# Minibinder design against a DtxR-family repressor

The target is an iron (metal) dependent repressor of the DtxR family, from Bacillota.

Target sequence: MISVNSSRENYIQAIYRLSSEVGYTTNKEISDFFKISKSSASEMVKKLKSENYLEVENKQISLTNEGVELAEKIISAHRIWEYFLSEYLDMSLEEIHKQSDLLEHVTDDELLEKLNKFLNYPKKCPCGEIIYENK

Starting binder: STEAEAELERIHEETEELFDQLEEQGKRGENSAASLEARIARTKELMVALAAAKEAFEAEVTDPKKLRKVGRKFDLVMQLLEDLLEDLEEALQ

Co-folded model of the target and the binder:
């Protein structure tokens, strides 16, 4: 059950993670991450570049400022849900990650803000990761 | 491992220059077979040099965090060289 936005958001989030240490990633890393062909990864990279989420220079793929903002919003939604599920519901760590992975893609701005306000704008998830929305 | 890391950076920089050269000479129609063959040979030399530098790095460094981070940089540049080689061979066809 992956919408068009969910697929784009998954790529942006993966590229954010893959590029974090050295500032870029490659088409091979993306295709390996998703277990798809290089050509399929290249098509999505071209699409996201045309939408101003990616930069590509000498086969080195990185996020634009707009791409970073989108990635951090998605990651924030994920971590805010993890905080809620961890602090208010007695779920296994595996189930918390599974549910937060699903919820991050379907949480619009209004729901995220109301949830965030209810939780008093936590700066970190229980695992110590930064919630970028509240930094 | 500072020598291996310096070699990594030198190879990365030369790889970027070779990408730029391929693009620029392609625009001018100046990619002769001899020029492309020379650049293919250079690219393969860089791949050998990078692999040797990575082995030297791994033999010298014991810190698991550094092995992971810098090792990944070696792997990424190898992927760029593989892509460059593919582009050069395609241009030669």
């Amino acid at each position: 059950m992956i919408s068009v936005n969910s697929s784009r958001e998954n790529y942006i989030q993966a590229i954010y993670r893959l590029s974090s240490e050295v500032g870029y990633t490659t088409n091979k890393e993306i295709s390996d991450f998703f277990k798809i062909s290089k050509s399929s990864a290249s098509e999505m990279v071209k699409k996201l570049k045309s939408e101003n989420y990616l930069e590509v220079e000498n086969k080195q793929i990185s996020l634009t400022n707009e791409g970073v903002e989108l990635a951090e919003k998605i990651i924030s939604a994920h971590r805010i849900w993890e905080y809620f599920l961890s602090e208010y519901l007695d779920m296994s760590l595996e189930e918390i990650h599974k549910q937060s992975d699903l919820l991050e893609h379907v949480t619009d701005d209004e729901l995220l803000e109301k949830l965030n306000k209810f939780l008093n704008y936590p700066k970190k998830c229980p695992c110590g990761e930064i919630i970028y929305e509240n930094k | 491992s500072t020598e291996a890391e310096a070699e990594l950076e030198r190879i990365h920089e030369e790889t970027e220059e070779l990408f730029d050269q391929l693009e620029e000479q392609g625009k001018r129609g100046e990619n002769s077979a001899a020029s492309l063959e020379a650049r293919i040979a250079r690219t393969k030399e860089l791949m050998v040099a990078l692999a040797a530098a990575k082995e030297a790095f791994e033999a010298e460094v014991t810190d698991p965090k550094k092995l992971r981070k810098v090792g990944r940089k070696f792997d990424l540049v190898m992927q760029l060289l593989e892509d460059l080689l593919e582009d050069l061979e395609e241009a030669l066809q």

All structures and outcomes here are computed rather than measured, so real binding may differ.

## Binder contacts around the target's Asn58 and Lys59

Round 1 combines two binder mutations, Phe19Glu and Leu80Phe. Phe19, on the first helix, rests against the target's Asn58 and Lys59, while Leu80, on the third, meets the target's Tyr24, Lys59 and Gln60. The pair is predicted to destabilize the complex greatly, and the starting design remains the running best. No reliable binding arrangement emerges. Losing a ring at 19 or crowding the site at 80 could each be responsible.

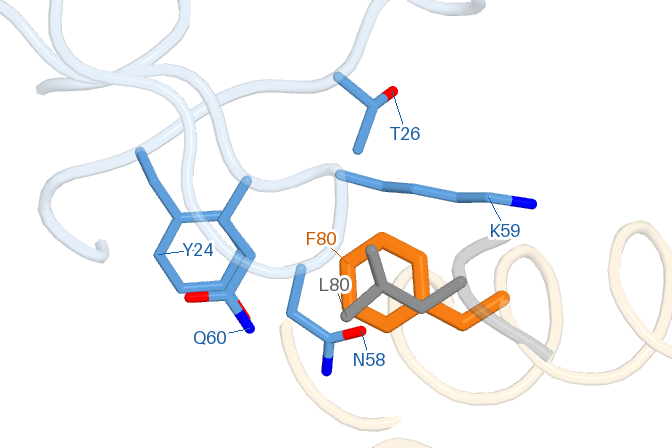
Leu80Phe beside target Tyr24, Lys59 and Gln60, with the old side chain gray, the new one orange and target residues blue. Throughout, dashed lines are the polar contacts of just the one model drawn; the text follows the consensus of the predictions, so the two can differ.

Round 2 tests Asp20Ala on the first helix, where the aspartate hydrogen bonds to the target's Asn58 but sits near the like charge of its Glu57. The score is essentially unchanged, and the mutation is not kept. Alanine only grazes Asn58. Relief from repulsion may offset the lost hydrogen bond.

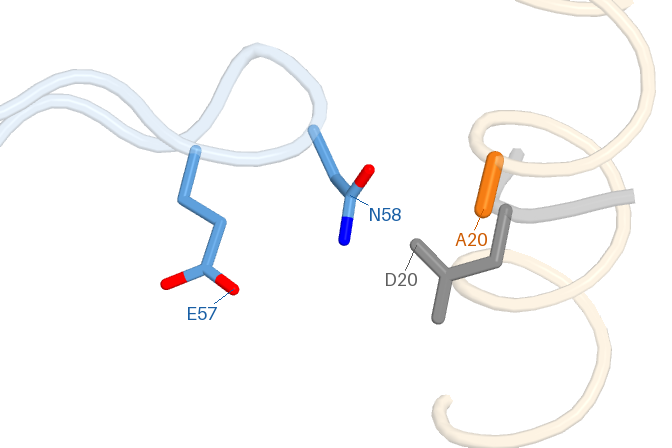
Asp20Ala with target Glu57 and Asn58.

Round 3 replaces the same aspartate, beside the target's Glu57 and Asn58, through Asp20Gln. This design is superior by the score and becomes the running best. Glutamine makes only light contact with those two residues. It plausibly removes the repulsion while keeping a polar, helix-friendly side chain, though the contacts do not establish why it outperforms alanine.

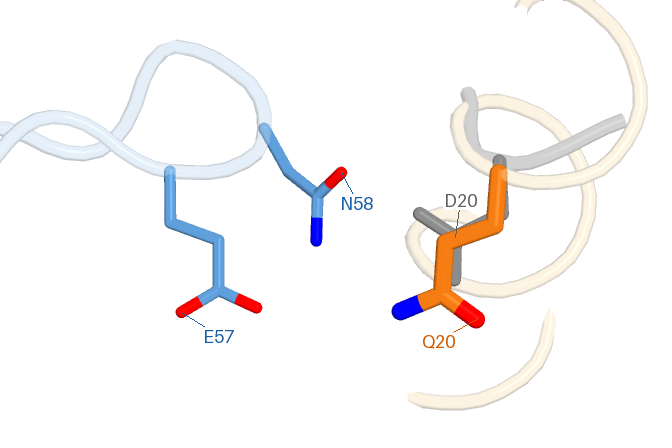
Asp20Gln with target Glu57 and Asn58.

## The third helix and its neighbors on the first

Round 4 makes Lys73Ile, at a third-helix residue lying against the target's Val22. Predicted affinity is far lower, so lysine stays. The model cannot place the variant with confidence. Although isoleucine might seem a natural partner for valine, its branched shape may fit less well than lysine's long, flexible chain.

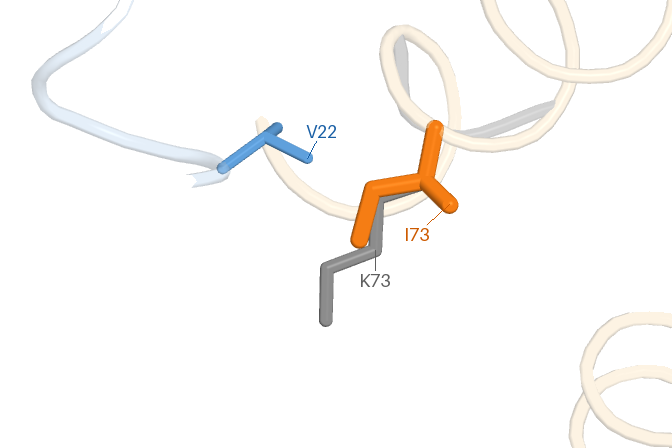
Lys73Ile, overlaid on the earlier pose, with target Val22.

Round 5 pairs Glu16Gln with Leu80Ile. The binder's Glu16 hydrogen bonds to the target's Gln60, which Leu80 also touches along with Tyr24 and Lys59. Together the mutations are predicted to diminish binding sharply, and both are dropped. The binder's position becomes uncertain. One change removes a charge from a hydrogen bond acceptor and the other moves a branch closer to the backbone, but their effects cannot be separated.

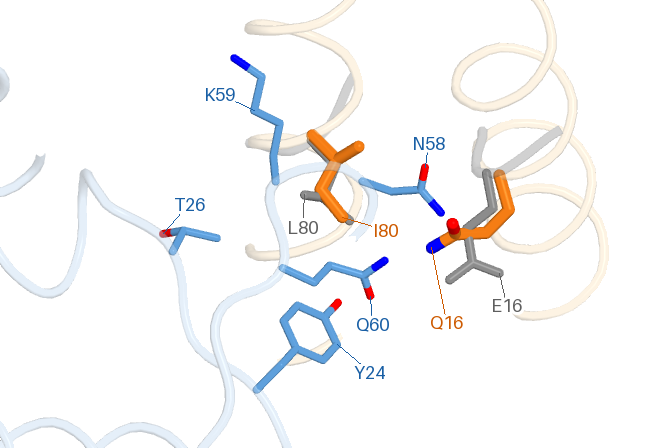
Leu80Ile and Glu16Gln, overlaid on the earlier pose, with target Tyr24, Lys59 and Gln60.

Round 6 joins Gln79Arg to Leu80Tyr. The binder's Gln79 hydrogen bonds to the target's Thr26 and leans on its Lys28, next to Leu80's contacts with Tyr24, Lys59 and Gln60. The variant is far inferior by the score and is set aside. It has no dependable modelled interface. Arginine may be repelled by Lys28, tyrosine may be too bulky, or both.

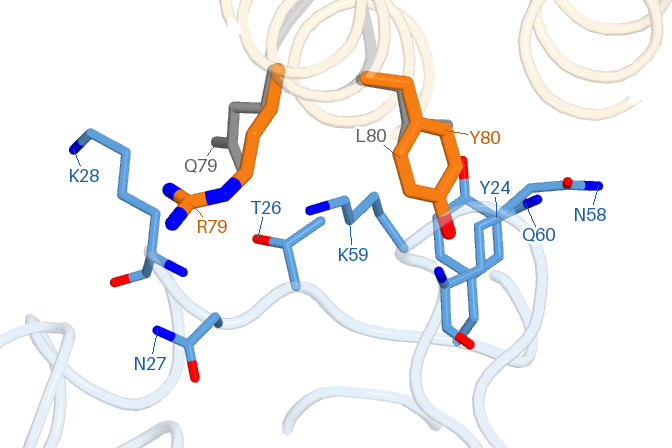
Leu80Tyr and Gln79Arg, overlaid on the earlier pose, with target Tyr24, Thr26, Lys28 and Lys59.

Round 7 brings Phe19Tyr and Leu80His, changing the two binder residues that share the target's Lys59. Predicted affinity is much lower, and neither is retained. The docking is unresolved. Both mutations add polar atoms where hydrocarbon met the target, which may be costly if those atoms find no partners.

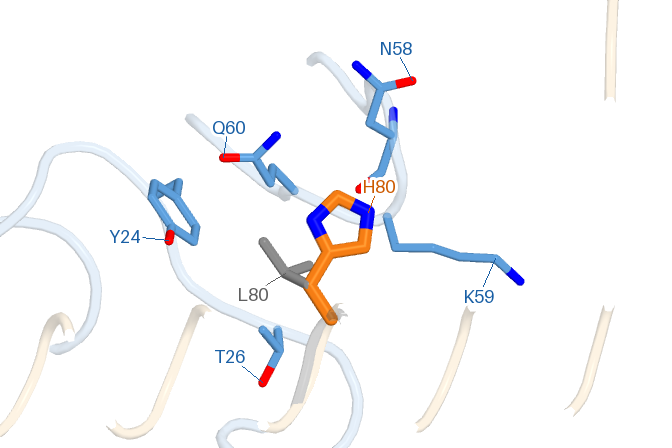
Leu80His, overlaid on the earlier pose, with target Tyr24, Lys59 and Gln60.

Round 8 tests Arg72Tyr on the third helix. The arginine forms salt bridges with the target's Glu21 and Glu29 and a hydrogen bond to the backbone of its Leu18. The mutation is predicted to destabilize the complex severely, so Arg72 remains. No trustworthy placement is found, probably because a neutral ring cannot bridge two carboxylates and a backbone carbonyl as arginine can.

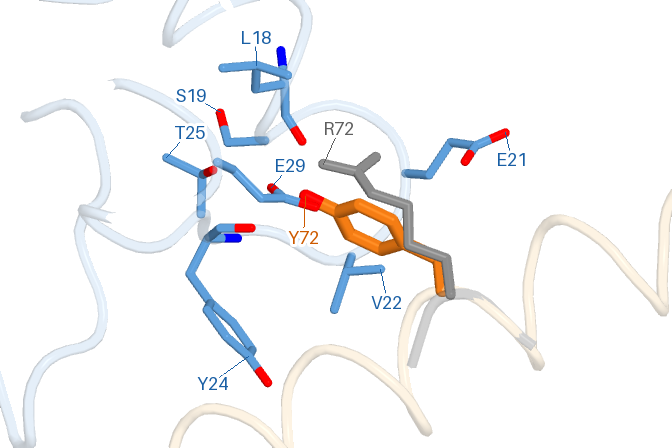
Arg72Tyr, overlaid on the earlier pose, with target Leu18, Glu21 and Glu29.

## The first helix against the Asn58 loop

Round 9 makes Phe19Ser, replacing the binder ring that covers the target's Asn58 and Lys59. By the score the result is far inferior, and it is discarded. The model no longer settles on a complex. Serine is likely too small and polar to supply the lost contact surface.

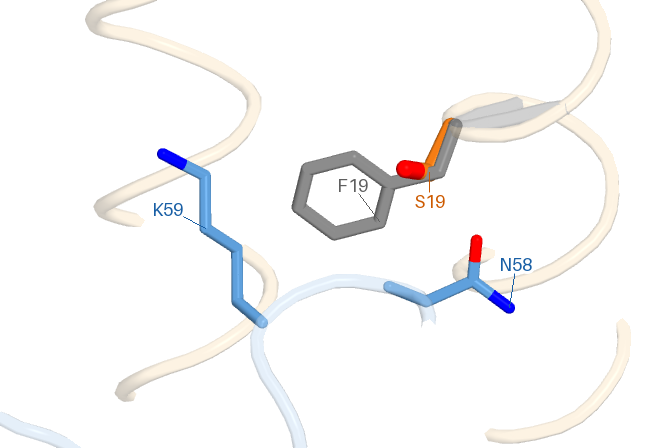
Phe19Ser, overlaid on the earlier pose, with target Asn58 and Lys59.

Round 10 changes that same ring over the target's Asn58 and Lys59 with Phe19Leu. This is predicted to diminish binding greatly, leaving Phe19 in place. The binding geometry is again uncertain. Hydrophobicity alone seems insufficient, and the loop may need phenylalanine's broad, flat face.

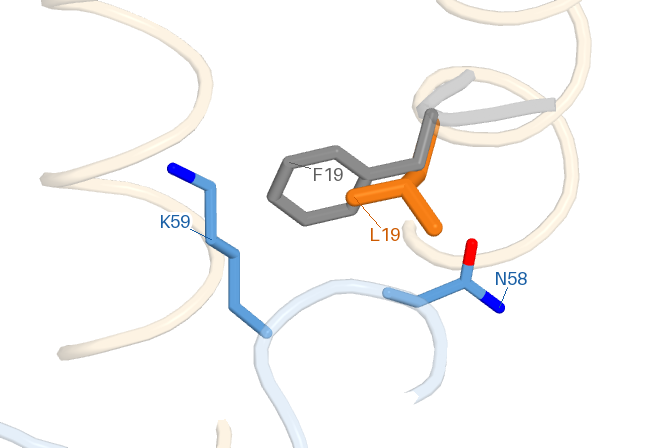
Phe19Leu, overlaid on the earlier pose, with target Asn58 and Lys59.

## The leucines around the target's Tyr24

Round 11 introduces Leu76Met, where the third-helix leucine nestles among the target's Val22, Tyr24 and Glu29. Predicted affinity is far lower, and the running best stands. The variant's contacts cannot be assigned reliably. Methionine is similar in size, but its flexible, unbranched chain may fill this spot less snugly.

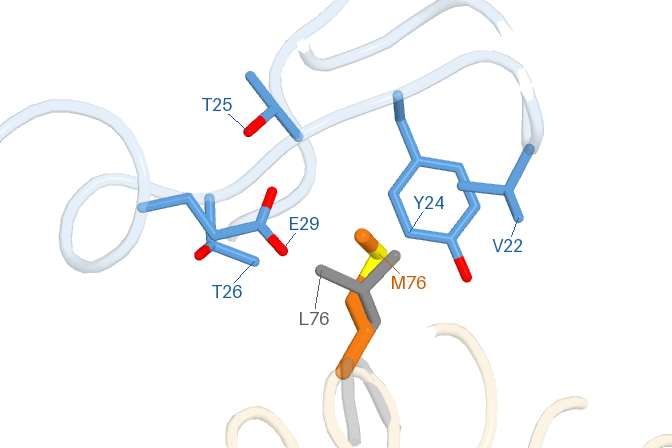
Leu76Met with target Val22, Tyr24 and Glu29.

Round 12 tests Leu80Met, one helical turn along, where leucine meets the target's Tyr24, Lys59 and Gln60. The change is predicted to destabilize the complex strongly and is not kept. It yields no well-defined binding mode. As a single mutation, it shows that position 80 is sensitive in its own right. A need for leucine's shape would also fit the paired variants carrying phenylalanine, isoleucine, tyrosine and histidine.

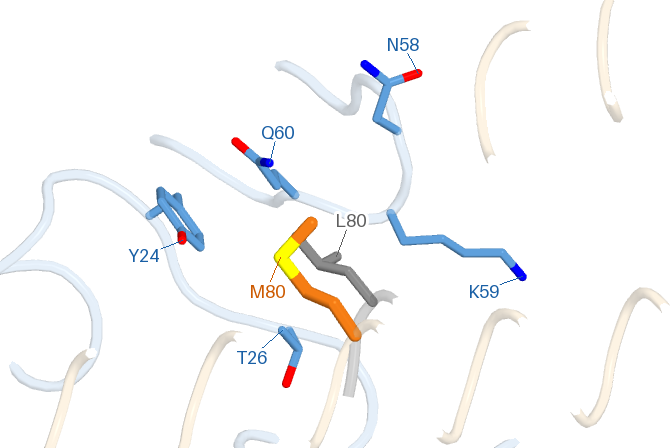
Leu80Met with target Tyr24, Lys59 and Gln60.

Round 13 makes Leu76Tyr, at the binder's contact with the target's Val22, Tyr24 and Glu29. The design is much inferior by the score, so leucine is retained. The model is unsure where this binder sits. Taken with methionine, the result suggests a close-fitting site that accommodates neither a longer chain nor a large ring.

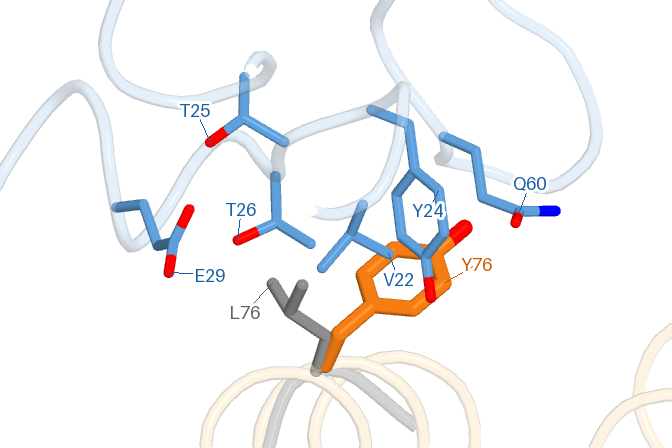
Leu76Tyr, overlaid on the earlier pose, with target Val22, Tyr24 and Glu29.

## Polar contacts with the target's Gln60 and Thr26

Round 14 combines Glu16Asp and Arg39Gln. The binder's Glu16 hydrogen bonds to the target's Gln60, whereas Arg39, on the second helix, has no persistent target contact. The pair is predicted to boost binding, and both enter the running best. Asp16 now hydrogen bonds to Asn58 as well as Gln60, while Gln39 still makes no lasting contact. The shorter acid may be better placed between the two target residues, but neither mutation is tested alone, so the credit is unassigned.

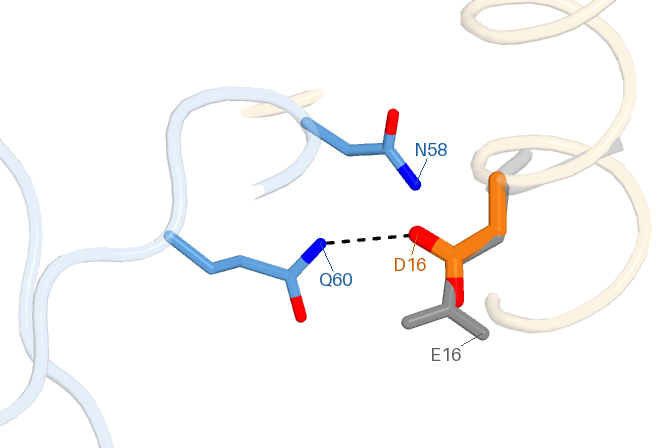
Glu16Asp with target Asn58 and Gln60.

Round 15 applies Asp16Ser to the binder residue linking the target's Asn58 and Gln60. Predicted affinity is much lower, and aspartate stays. No convincing complex is obtained. A lone hydroxyl probably cannot reach both partners, and the result is consistent with a preference for a carboxylate, which the glutamine of round 5 also lacks.

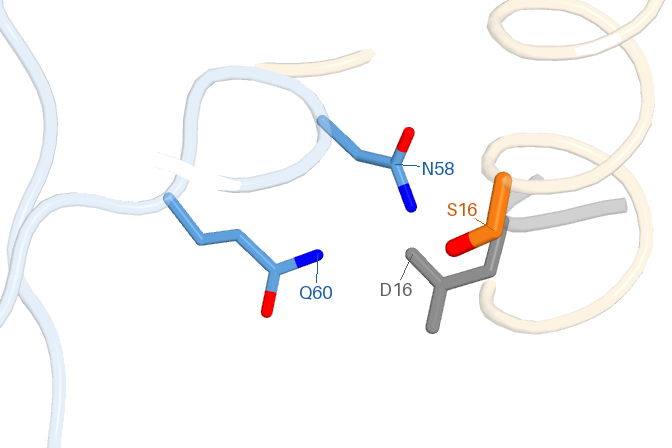
Asp16Ser with target Asn58 and Gln60.

Round 16 tests Gln79Asp, where the binder's glutamine hydrogen bonds to the target's Thr26 and lies against its Lys28. The mutation is predicted to stabilize the complex and is carried forward. Asp79 keeps both contacts and fits more closely against Thr26. The binder's Leu80 now also touches Thr26, and its Asp83 rests against the target's Lys59. A shorter side chain may let the helix settle closer, and negative charge should suit Lys28, although no salt bridge to it is modelled.

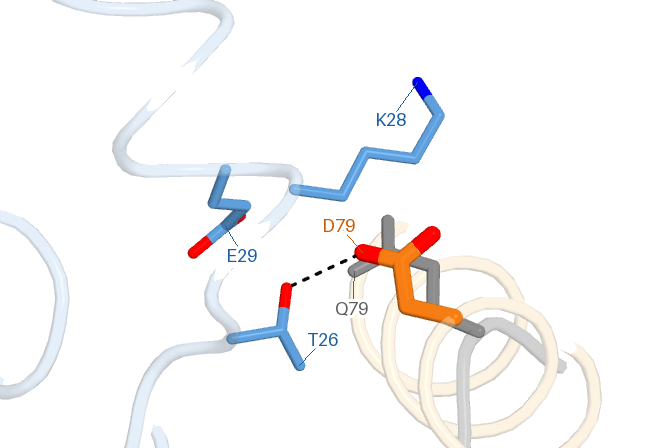
Gln79Asp with target Thr26, Lys28 and Glu29.

## The complete interface

The overall best design carries Glu16Asp, Asp20Gln, Arg39Gln and Gln79Asp. It is far superior to the start by the score, and its interface is predicted with confidence.

Final binder: STEAEAELERIHEETDELFQQLEEQGKRGENSAASLEAQIARTKELMVALAAAKEAFEAEVTDPKKLRKVGRKFDLVMDLLEDLLEDLEEALQ

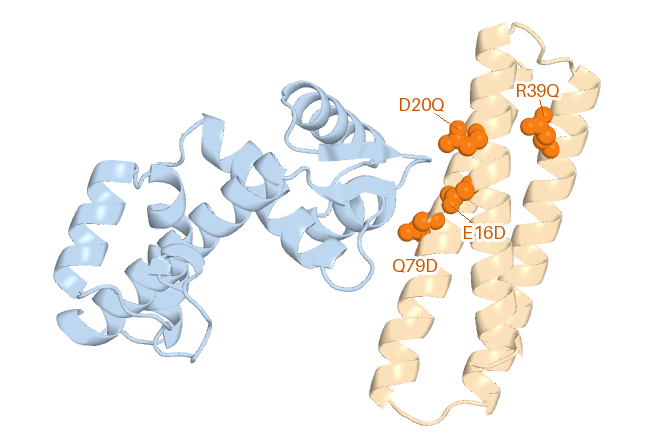
The final complex, with the target pale blue, the binder pale orange and side chains that differ from the start as orange spheres.

The predictions favor a precisely shaped nonpolar center: binder Leu76 and Leu80 around the target's Tyr24, and Phe19 over its Asn58 and Lys59. Every variant altering these positions scores far worse, including those with conservative replacements.

Around that center, they favor matched charges and hydrogen bonds. The binder's Arg72 engages the target's Glu21, Glu29 and Leu18 backbone, and its Lys73 lies along Val22. Short acids suit binder position 16, facing Asn58 and Gln60, and position 79, facing Thr26 and Lys28. Neutral glutamine suits position 20, beside Glu57. Further modelled contacts, untested by mutation, join binder His12 to target Tyr24 and Gln60, Arg68 and Lys69 to Glu21, Asp83 and Glu86 to Lys38, and Asp87 to Lys59.

The predictions argue against reshaping either leucine, shrinking Phe19, or placing serine at 16, tyrosine at 72 or isoleucine at 73. More tentatively, they disfavor an acid beside the target's Glu57 and a positive charge beside its Lys28.